Biochemist: The target is a Haemophilus protein containing an antitoxin SocA-like Panacea domain. Its site spans helices, strands and loops, and our binder is a 94-residue minibinder.

Target sequence: MSEKIDSVLTFIILNYYKPSISVFRLIRIMFLAEWYSAIIQEETLSSSVWYRRNFGPDSDDVTKSLLNLKDIYLEQNNDELDGISMSVFRTNNLHYCNLSALERNIVSLAMKHAKEFDFIEFDNYIENLFPMKNTAINAEINLKDLAKHAP

Starting binder: MDEKEKKLYVVKSFYMLGYDFRFLTPKQQEKFKKLLYAKIKKNLDLSEEEFKKAKKALKKVFSGDEKYKKLIKKSGLSLDKLVKIAKFIKEIFD

Here is the predicted structure of the unmutated complex.
């Protein structure tokens, strides 16, 4: 959908500290980066629309972009001795990433903070963010407006 | 972990599994289920009956049934066994 959504998702996947990332984490890092952008620069990174669902923030724009990225694809790793990997998002290359230095720093900050948490702690952190707590279930999360009122 | 924390851990792990599962193609989904069931059978010390119950519970997760608290109650598995399955699921995603 949006080239900016594609760029942010690509940046996260390429710069994540592990070779793979779950969709559960990826979507939440994207949301956190959008929130940080709204606070830091009074604009979201992309035009993605977010809703508060029972189990967390959700964006059809972002999930559709993820499924349609040509240079990023889902692989399943098999390891007969240790375990299985659900997903490995990969890109063959160095596609130009259409993010400014400031935008890259904002996304990197979100990834750095996500790294501090296991998946349960991260989910709890996201659920307790101001924009989540101030949006009704199944309502749109108005990130820019909420950032103006954040403590 | 106390009982409330164990239930939450299982619920969140099942949600994460079901959420990521829907992004796989049908072919990938089938392969993933077979590998997951084989790994659970091999690595979690479950009786034959317990393994059948685990597969039944996971089938509901894979079908998108998000009533995880009810699933935990009706699985026929102890909460401690469900936590072992959930920890194994988390290991796959970490």
């Amino acid at each position: 959908m949006s080239e900016k959504i594609d760029s942010v998702l690509t940046f996260i996947i390429l710069n994540y500290y592990k070779p793979s990332i779950s969709v559960f984490r990826l979507i939440r890092i994207m949301f956190l980066a959008e929130w940080y952008s709204a606070i830091i620069q009074e604009e979201t990174l992309s035009s993605s629309v977010w809703y508060r669902r029972n189990f967390g923030p959700d964006s059809d724009d972002v999930t559709k972009s993820l499924l349609n990225l040509k240079d990023i694809y889902l692989e399943q790793n098999n390891d007969e001795l240790d375990g299985i990997s659900m997903s490995v998002f990969r890109t063959n290359n160095l596609h130009y990433c259409n993010l400014s230095a400031l935008e890259r720093n904002i996304v990197s900050l979100a990834m750095k903070h996500a790294k501090e948490f296991d998946f349960i702690e991260f989910d709890n952190y996201i659920e307790n963010l101001f924009p989540m707590k101030n949006t009704a279930i199944n309502a749109e999360i108005n990130l820019k407006d909420l950032a103006k009122h954040a403590p | 972990m106390d009982e409330k924390e164990k239930k939450l851990y299982v619920v969140k792990s099942f949600y994460m599994l079901g959420y990521d599962f829907r992004f796989l193609t049908p072919k990938q989904q089938e392969k993933f289920k077979k590998l997951l069931y084989a790994k659970i059978k091999k690595n979690l010390d479950l009786s034959e009956e317990e393994f059948k119950k685990a597969k039944k519970a996971l089938k509901k997760v894979f079908s998108g049934d998000e009533k995880y608290k009810k699933l935990i109650k009706k699985s026929g598995l102890s909460l401690d066994k469900l936590v072992k399955i959930a920890k194994f699921i988390k290991e796959i995603f970490d």

Structural biologist: All the structures and outcomes we discuss are computed rather than measured.

Biochemist: The first trial puts tryptophan in place of the binder's Phe32 and proline in place of Lys39. What happens?

Structural biologist: Computed binding goes down sharply, with no reliable pose to inspect. Both original residues, in the second helix, rest against the target's Ile84, and Phe32 also meets its Met86. Tryptophan may crowd that patch, or proline may distort the helix.

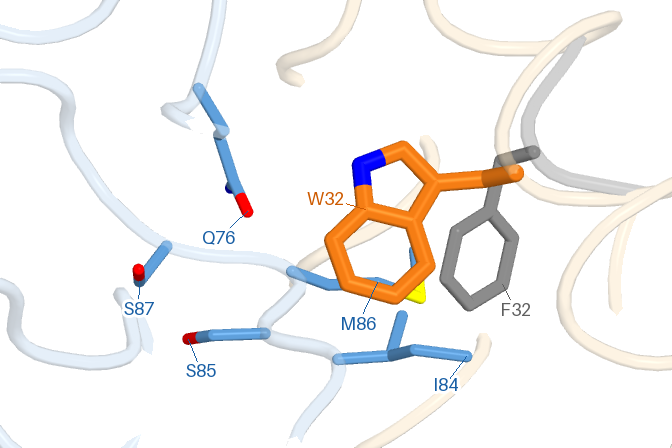
Tryptophan in place of Phe32 near the target's Ile84 and Met86, with the old side chain gray, the new one orange and target residues blue. Throughout, dashed lines are the polar contacts of just the one model drawn; the description keeps to bonds found in a majority of the models.

Biochemist: What about methionine in place of Lys12 and leucine in place of Phe23?

Structural biologist: That variant is predicted to bind far more weakly, and its placement is uncertain. In the first helix, Lys12 forms salt bridges with the target's Asp123 and Glu127, which neutral methionine cannot do. Leucine may also cover less of the target's Val23, Thr63 and Leu67 than Phe23 does.

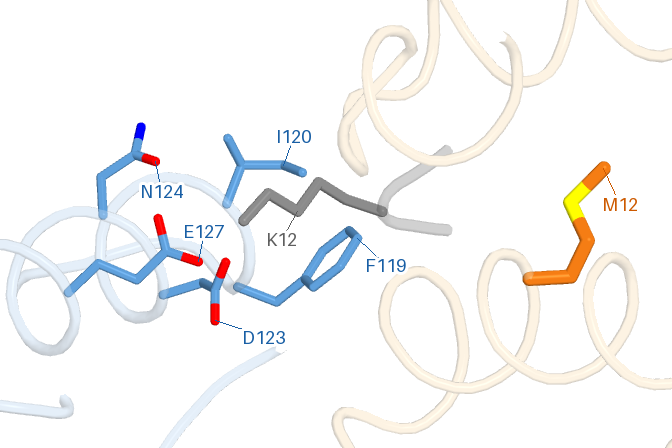
Methionine in place of Lys12, overlaid on the earlier pose, near the target's Asp123 and Glu127.

Biochemist: And isoleucine in place of Asp20, glutamate in place of Lys39 and threonine in place of Ile92?

Structural biologist: Computed binding drops steeply, leaving no trustworthy pose. Asp20 hydrogen-bonds to the target's backbone at Val23 and Phe24, which isoleucine's side chain cannot do. The other mutations could disturb packing on the target's Ile84.

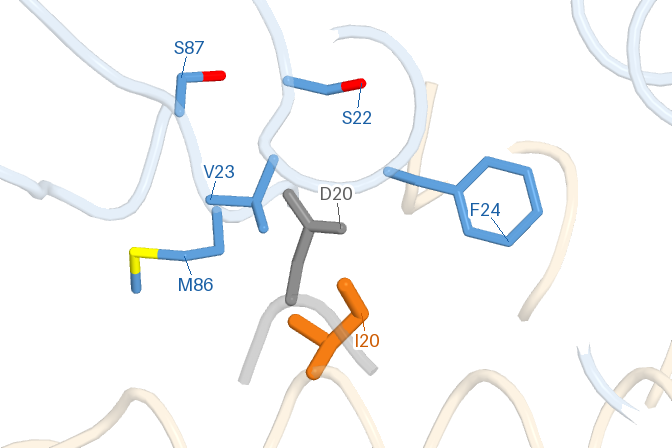
Isoleucine in place of Asp20, near the target's Ser22, Val23 and Phe24.

Biochemist: How about alanine in place of Met16 and lysine in place of Asn43?

Structural biologist: Computed binding goes up, making this the current lead. Ala16 keeps methionine's contacts with the target's Phe24 and Phe119, while position 43 has no stable contact before or after. The binder's Gln28 and Phe93 newly reach the target's Leu74 and Phe24, respectively. A smaller residue may allow closer seating, though neither mutation is tested alone.

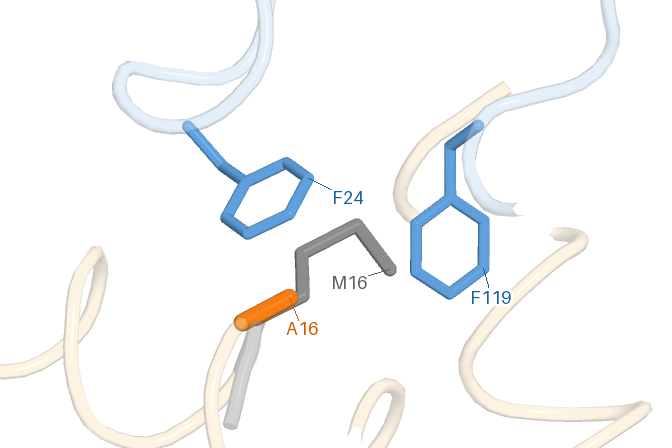
Alanine in place of Met16, beside the target's Phe24 and Phe119.

Biochemist: Suppose we put glutamine in place of Tyr15 and methionine in place of Phe32?

Structural biologist: It is predicted to bind more weakly than the current lead. Gln15 keeps the target's Phe55 but loses its Phe24, while Met32 keeps its Ile84 but loses Met86. Both rings probably provide useful hydrophobic coverage. The binder's Tyr19 also loses a hydrogen bond to the target's Asp58.

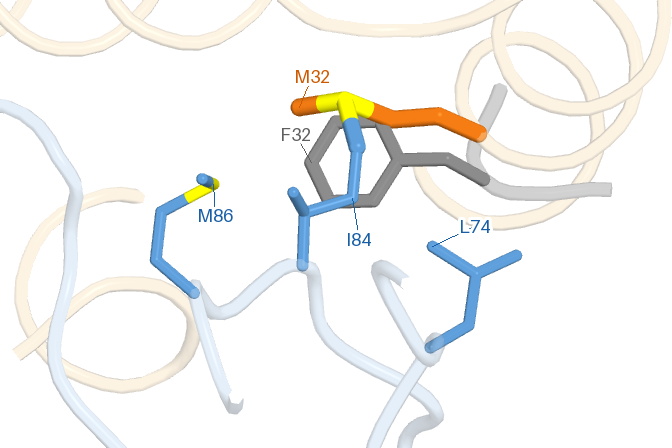
Methionine in place of Phe32, near the target's Leu74, Ile84 and Met86.

Biochemist: What follows from asparagine in place of Ser13, phenylalanine in place of Ala16 and methionine in place of Phe32?

Structural biologist: A large fall in computed binding, without a dependable pose. Ser13 grazes the target's Phe119 and Ile120, and Ala16 sits against its Phe24 and Phe119. Larger residues may not fit there, though Met32 could contribute too.

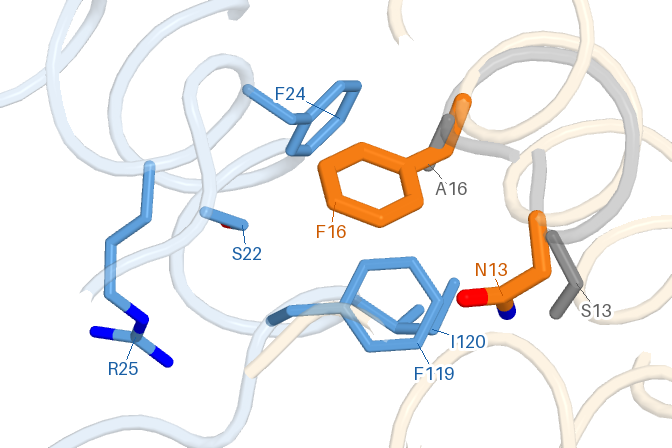
Phenylalanine in place of Ala16 and asparagine in place of Ser13, overlaid on the earlier pose, near the target's Phe24, Phe119 and Ile120.

Biochemist: And lysine in place of Leu24, glutamate in place of Leu35 and aspartate in place of Glu50?

Structural biologist: Computed binding goes down. Loop position 24 trades packing on the target's Leu74 and Met86 for a hydrogen bond to its Gln76. Position 35 loses the target's Gln76 and Ile84, while position 50 stays off the interface. Charges seem poor substitutes for leucine on this largely hydrophobic surface.

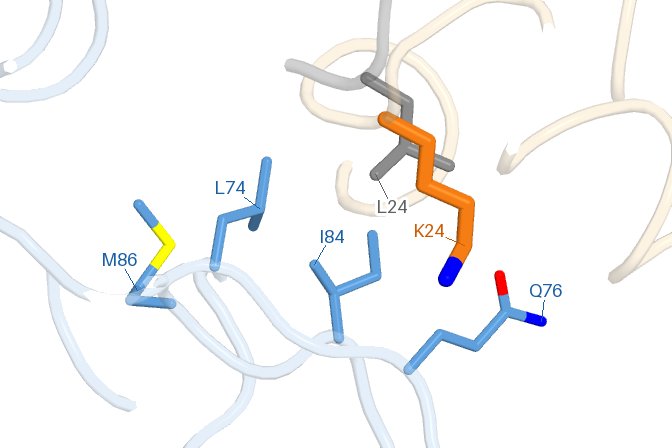
Lysine in place of Leu24, near the target's Leu74, Gln76 and Met86.

Biochemist: What of histidine in place of Ser13, isoleucine in place of Tyr15 and tyrosine in place of Asp94?

Structural biologist: The design is predicted to bind much more weakly. His13 packs against the target's Phe119 and Ile120, and Ile15 retains its Phe24 and Phe55, but the binder's Val11 and Tyr68 lose that Phe55 contact. At the binder's end, Tyr94 gives up aspartate's salt bridge to the target's Arg25 and hydrogen bond to its Phe119 backbone, plausibly a costly loss.

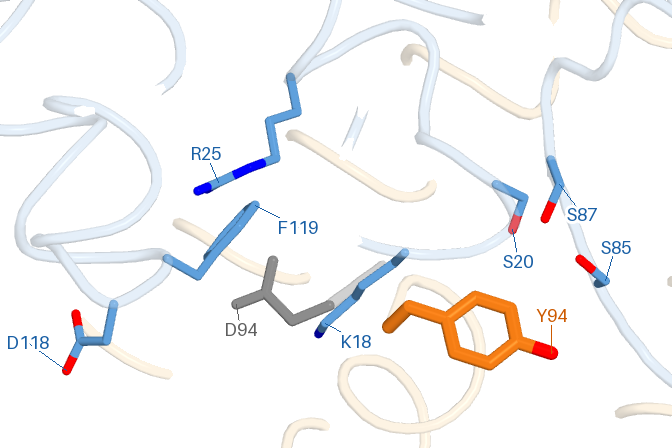
Tyrosine in place of Asp94, near the target's Lys18, Arg25 and Phe119.

Biochemist: Take histidine in place of Tyr19, asparagine in place of Phe23 and valine in place of Leu35.

Structural biologist: Computed binding falls a long way, and no convincing pose emerges. Tyr19 lies against the target's Val23, Phe24 and Ile27, and Phe23 against its Val23, Thr63, Leu66 and Leu67. Smaller, more polar residues probably suit this greasy patch poorly, and valine may fall short of the target's Ile84.

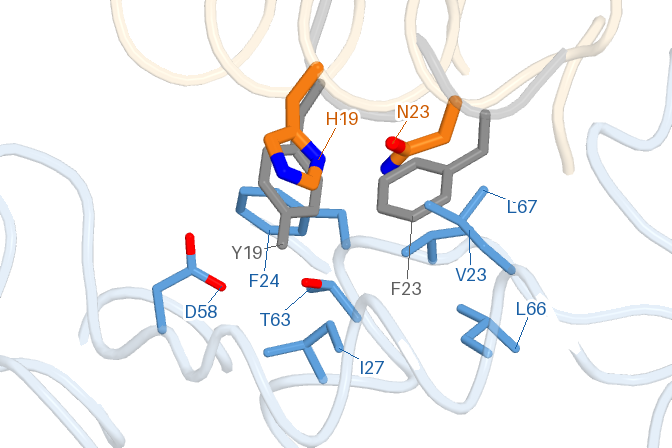
Histidine in place of Tyr19 and asparagine in place of Phe23, overlaid on the earlier pose, near the target's Val23, Ile27 and Leu67.

Biochemist: How do glycine in place of Ser13 and proline in place of Lys90 fare?

Structural biologist: Predicted binding is far weaker, with the pose unresolved. Lys90, in the fifth helix, packs against the target's Asp118 and Phe119. Both replacements tend to destabilize helices, so the binder's fold may suffer.

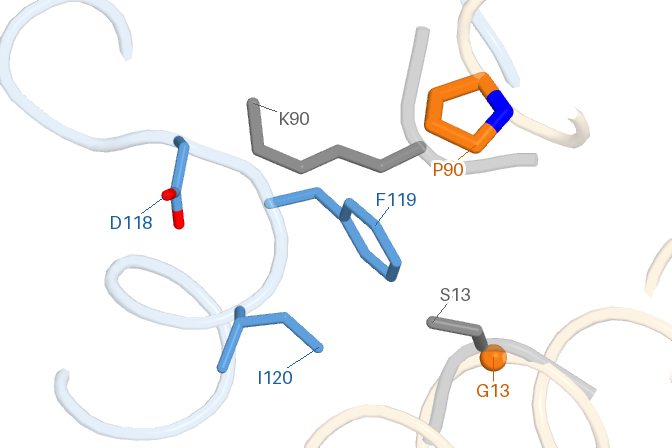
Proline in place of Lys90 and glycine in place of Ser13, overlaid on the earlier pose, near the target's Asp118, Phe119 and Ile120.

Biochemist: And asparagine in place of Asp20, isoleucine in place of Phe23 and aspartate in place of Glu66?

Structural biologist: Computed binding goes down heavily, with no reliable placement. Neutral asparagine may accept the target's backbone hydrogen bonds less well, and isoleucine lacks Phe23's broad ring. Glu66 only brushes the target's Phe55.

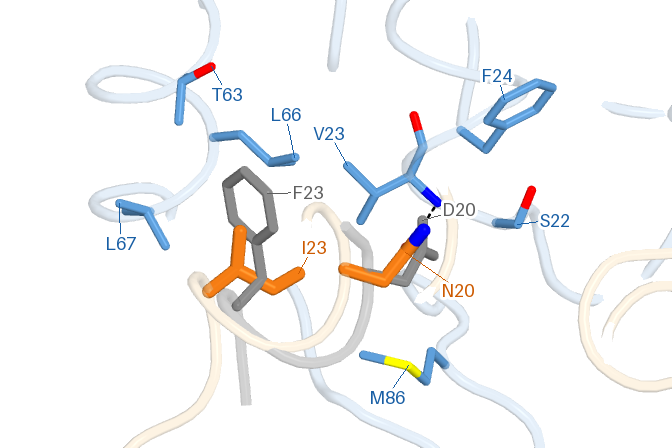
Asparagine in place of Asp20 and isoleucine in place of Phe23, near the target's Val23, Phe24 and Leu67.

Biochemist: What if isoleucine in place of Asp20 comes with asparagine in place of Lys39?

Structural biologist: It is predicted to bind far more weakly, again without a credible pose. Asp20's hydrogen bonds are forfeited, and shorter asparagine may miss the target's backbone at Glu80 and Asp82, which Lys39 reaches.

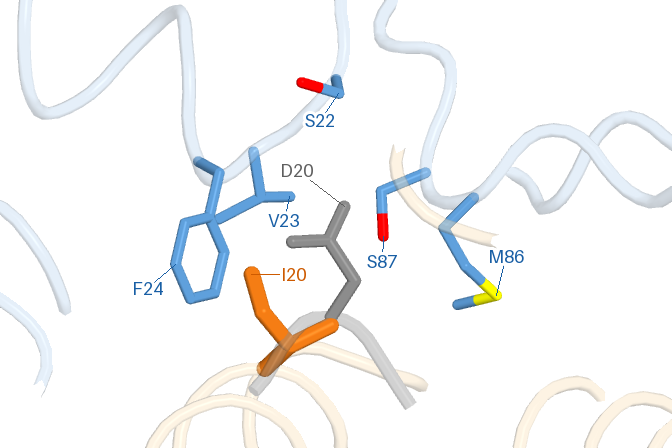
Isoleucine in place of Asp20, beside the target's Val23, Phe24 and Met86.

Biochemist: Consider alanine in place of Tyr9, isoleucine in place of Leu24 and methionine in place of Lys31.

Structural biologist: Computed binding plunges, and the pose is uncertain. Alanine probably cannot cover the target's Ile120 as Tyr9 does, and isoleucine's branching may fit its Leu74 and Met86 differently. Lys31 hardly meets the target's Gln76.

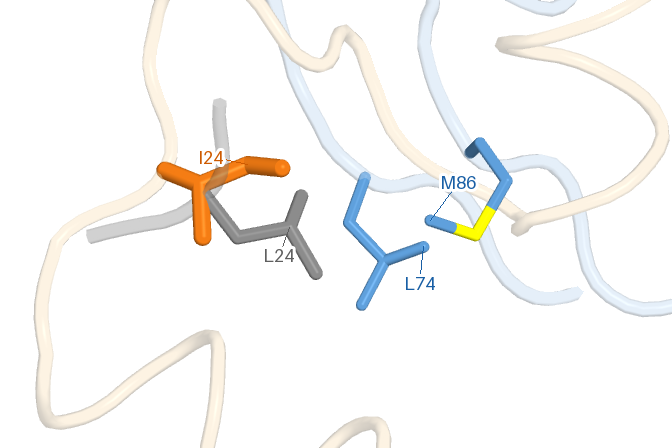
Isoleucine in place of Leu24, overlaid on the earlier pose, near the target's Leu74 and Met86.

Biochemist: What about phenylalanine in place of Leu36 and isoleucine in place of Phe93?

Structural biologist: This pair is predicted to bind more tightly and becomes the current lead. Position 93 shifts from the target's Ser22 and Phe24 to its Met86 and Phe119, perhaps a better hydrophobic fit. Position 36 still only skims the target's Ile84, while the binder's Lys39 gains a salt bridge to the target's Asp82.

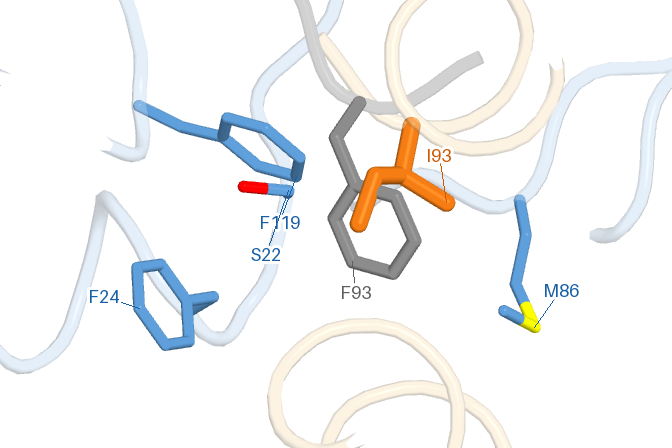
Isoleucine in place of Phe93, among the target's Ser22, Phe24, Met86 and Phe119.

Biochemist: And phenylalanine in place of Tyr68, valine in place of Lys69 and lysine in place of Glu91?

Structural biologist: Computed binding goes up, and all three enter the current lead. In the fourth helix, Phe68 keeps the target's Phe55 and Val69 now grazes it. Lys91 brushes the target's Asp82, where positive charge may help. New hydrogen bonds join the binder's Glu66 to the target's Asn54, and the binder's Ile92 backbone to that of the target's Met86. No single mutation can be credited.

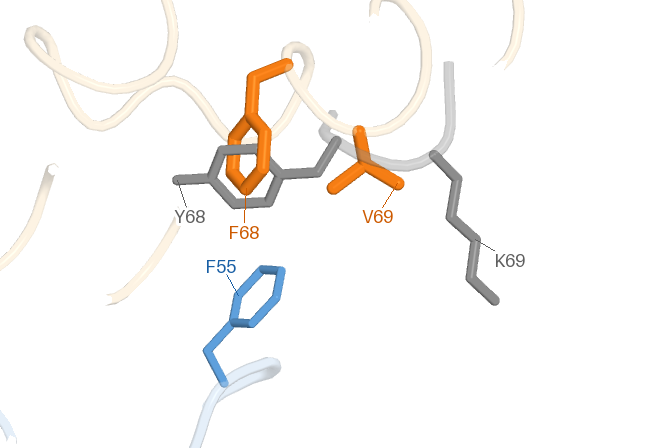
Phenylalanine in place of Tyr68 and valine in place of Lys69, near the target's Phe55.

Biochemist: How about isoleucine in place of Gln28 and tryptophan in place of Asp94?

Structural biologist: Computed binding goes down. Position 28 remains marginal, near the target's Leu74. Trp94 packs on the target's Arg25 and Phe119 but loses aspartate's salt bridge and hydrogen bonds. As with tyrosine, bulk seems not to replace those polar links.

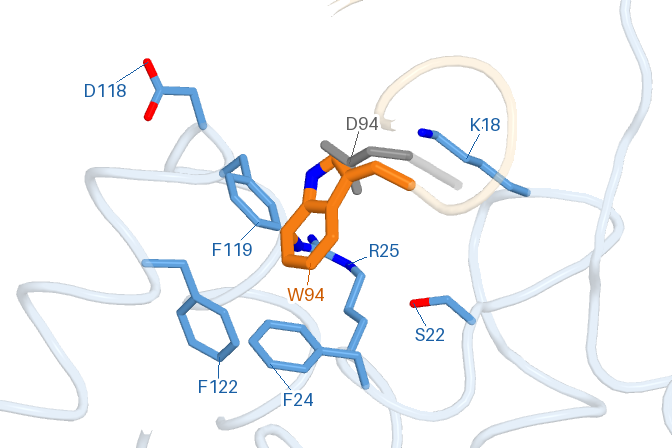
Tryptophan in place of Asp94, near the target's Lys18, Arg25 and Phe119.

Biochemist: Which design comes out best overall?

Structural biologist: The one carrying Ala16, Phe36, Lys43, Phe68, Val69, Lys91 and Ile93. It is predicted to bind far more tightly than the start, with a confidently modelled interface.

Final binder: MDEKEKKLYVVKSFYALGYDFRFLTPKQQEKFKKLFYAKIKKKLDLSEEEFKKAKKALKKVFSGDEKFVKLIKKSGLSLDKLVKIAKFIKKIID

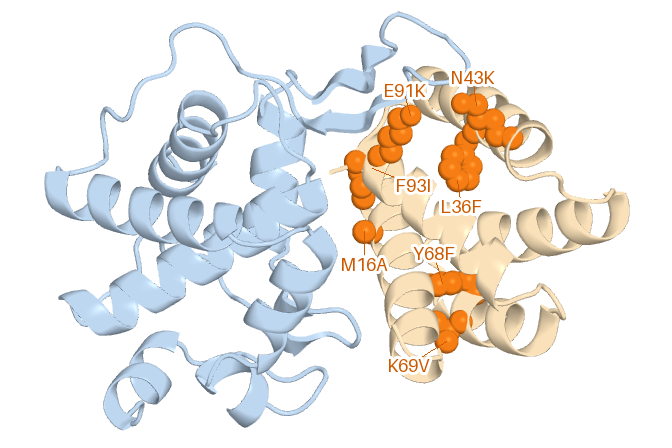
The final complex, with the target pale blue, the binder pale orange and side chains that differ from the start as orange spheres.

Biochemist: So what does this target want from a binder?

Structural biologist: The predictions favor aromatic rings at binder positions 15, 19 and 23, over the target's Phe55, Phe24, Val23 and Leu67, with small Ala16 between them. They favor hydrophobic Leu24, Phe32, Leu35, Ile92 and Ile93 around the target's Ile84 and Met86, and Phe68 on its Phe55.

The favored polar anchors are Asp20 against the target's backbone, Lys12 against its Asp123 and Glu127, and Asp94 against its Arg25. Lys43 also pairs with the target's Asp82 in the final model.

Since the mutations come in groups, individual roles remain inferences. Still, the predictions argue against removing those anchors, putting charges on the hydrophobic patches, placing a ring at position 16 or introducing proline into the helices.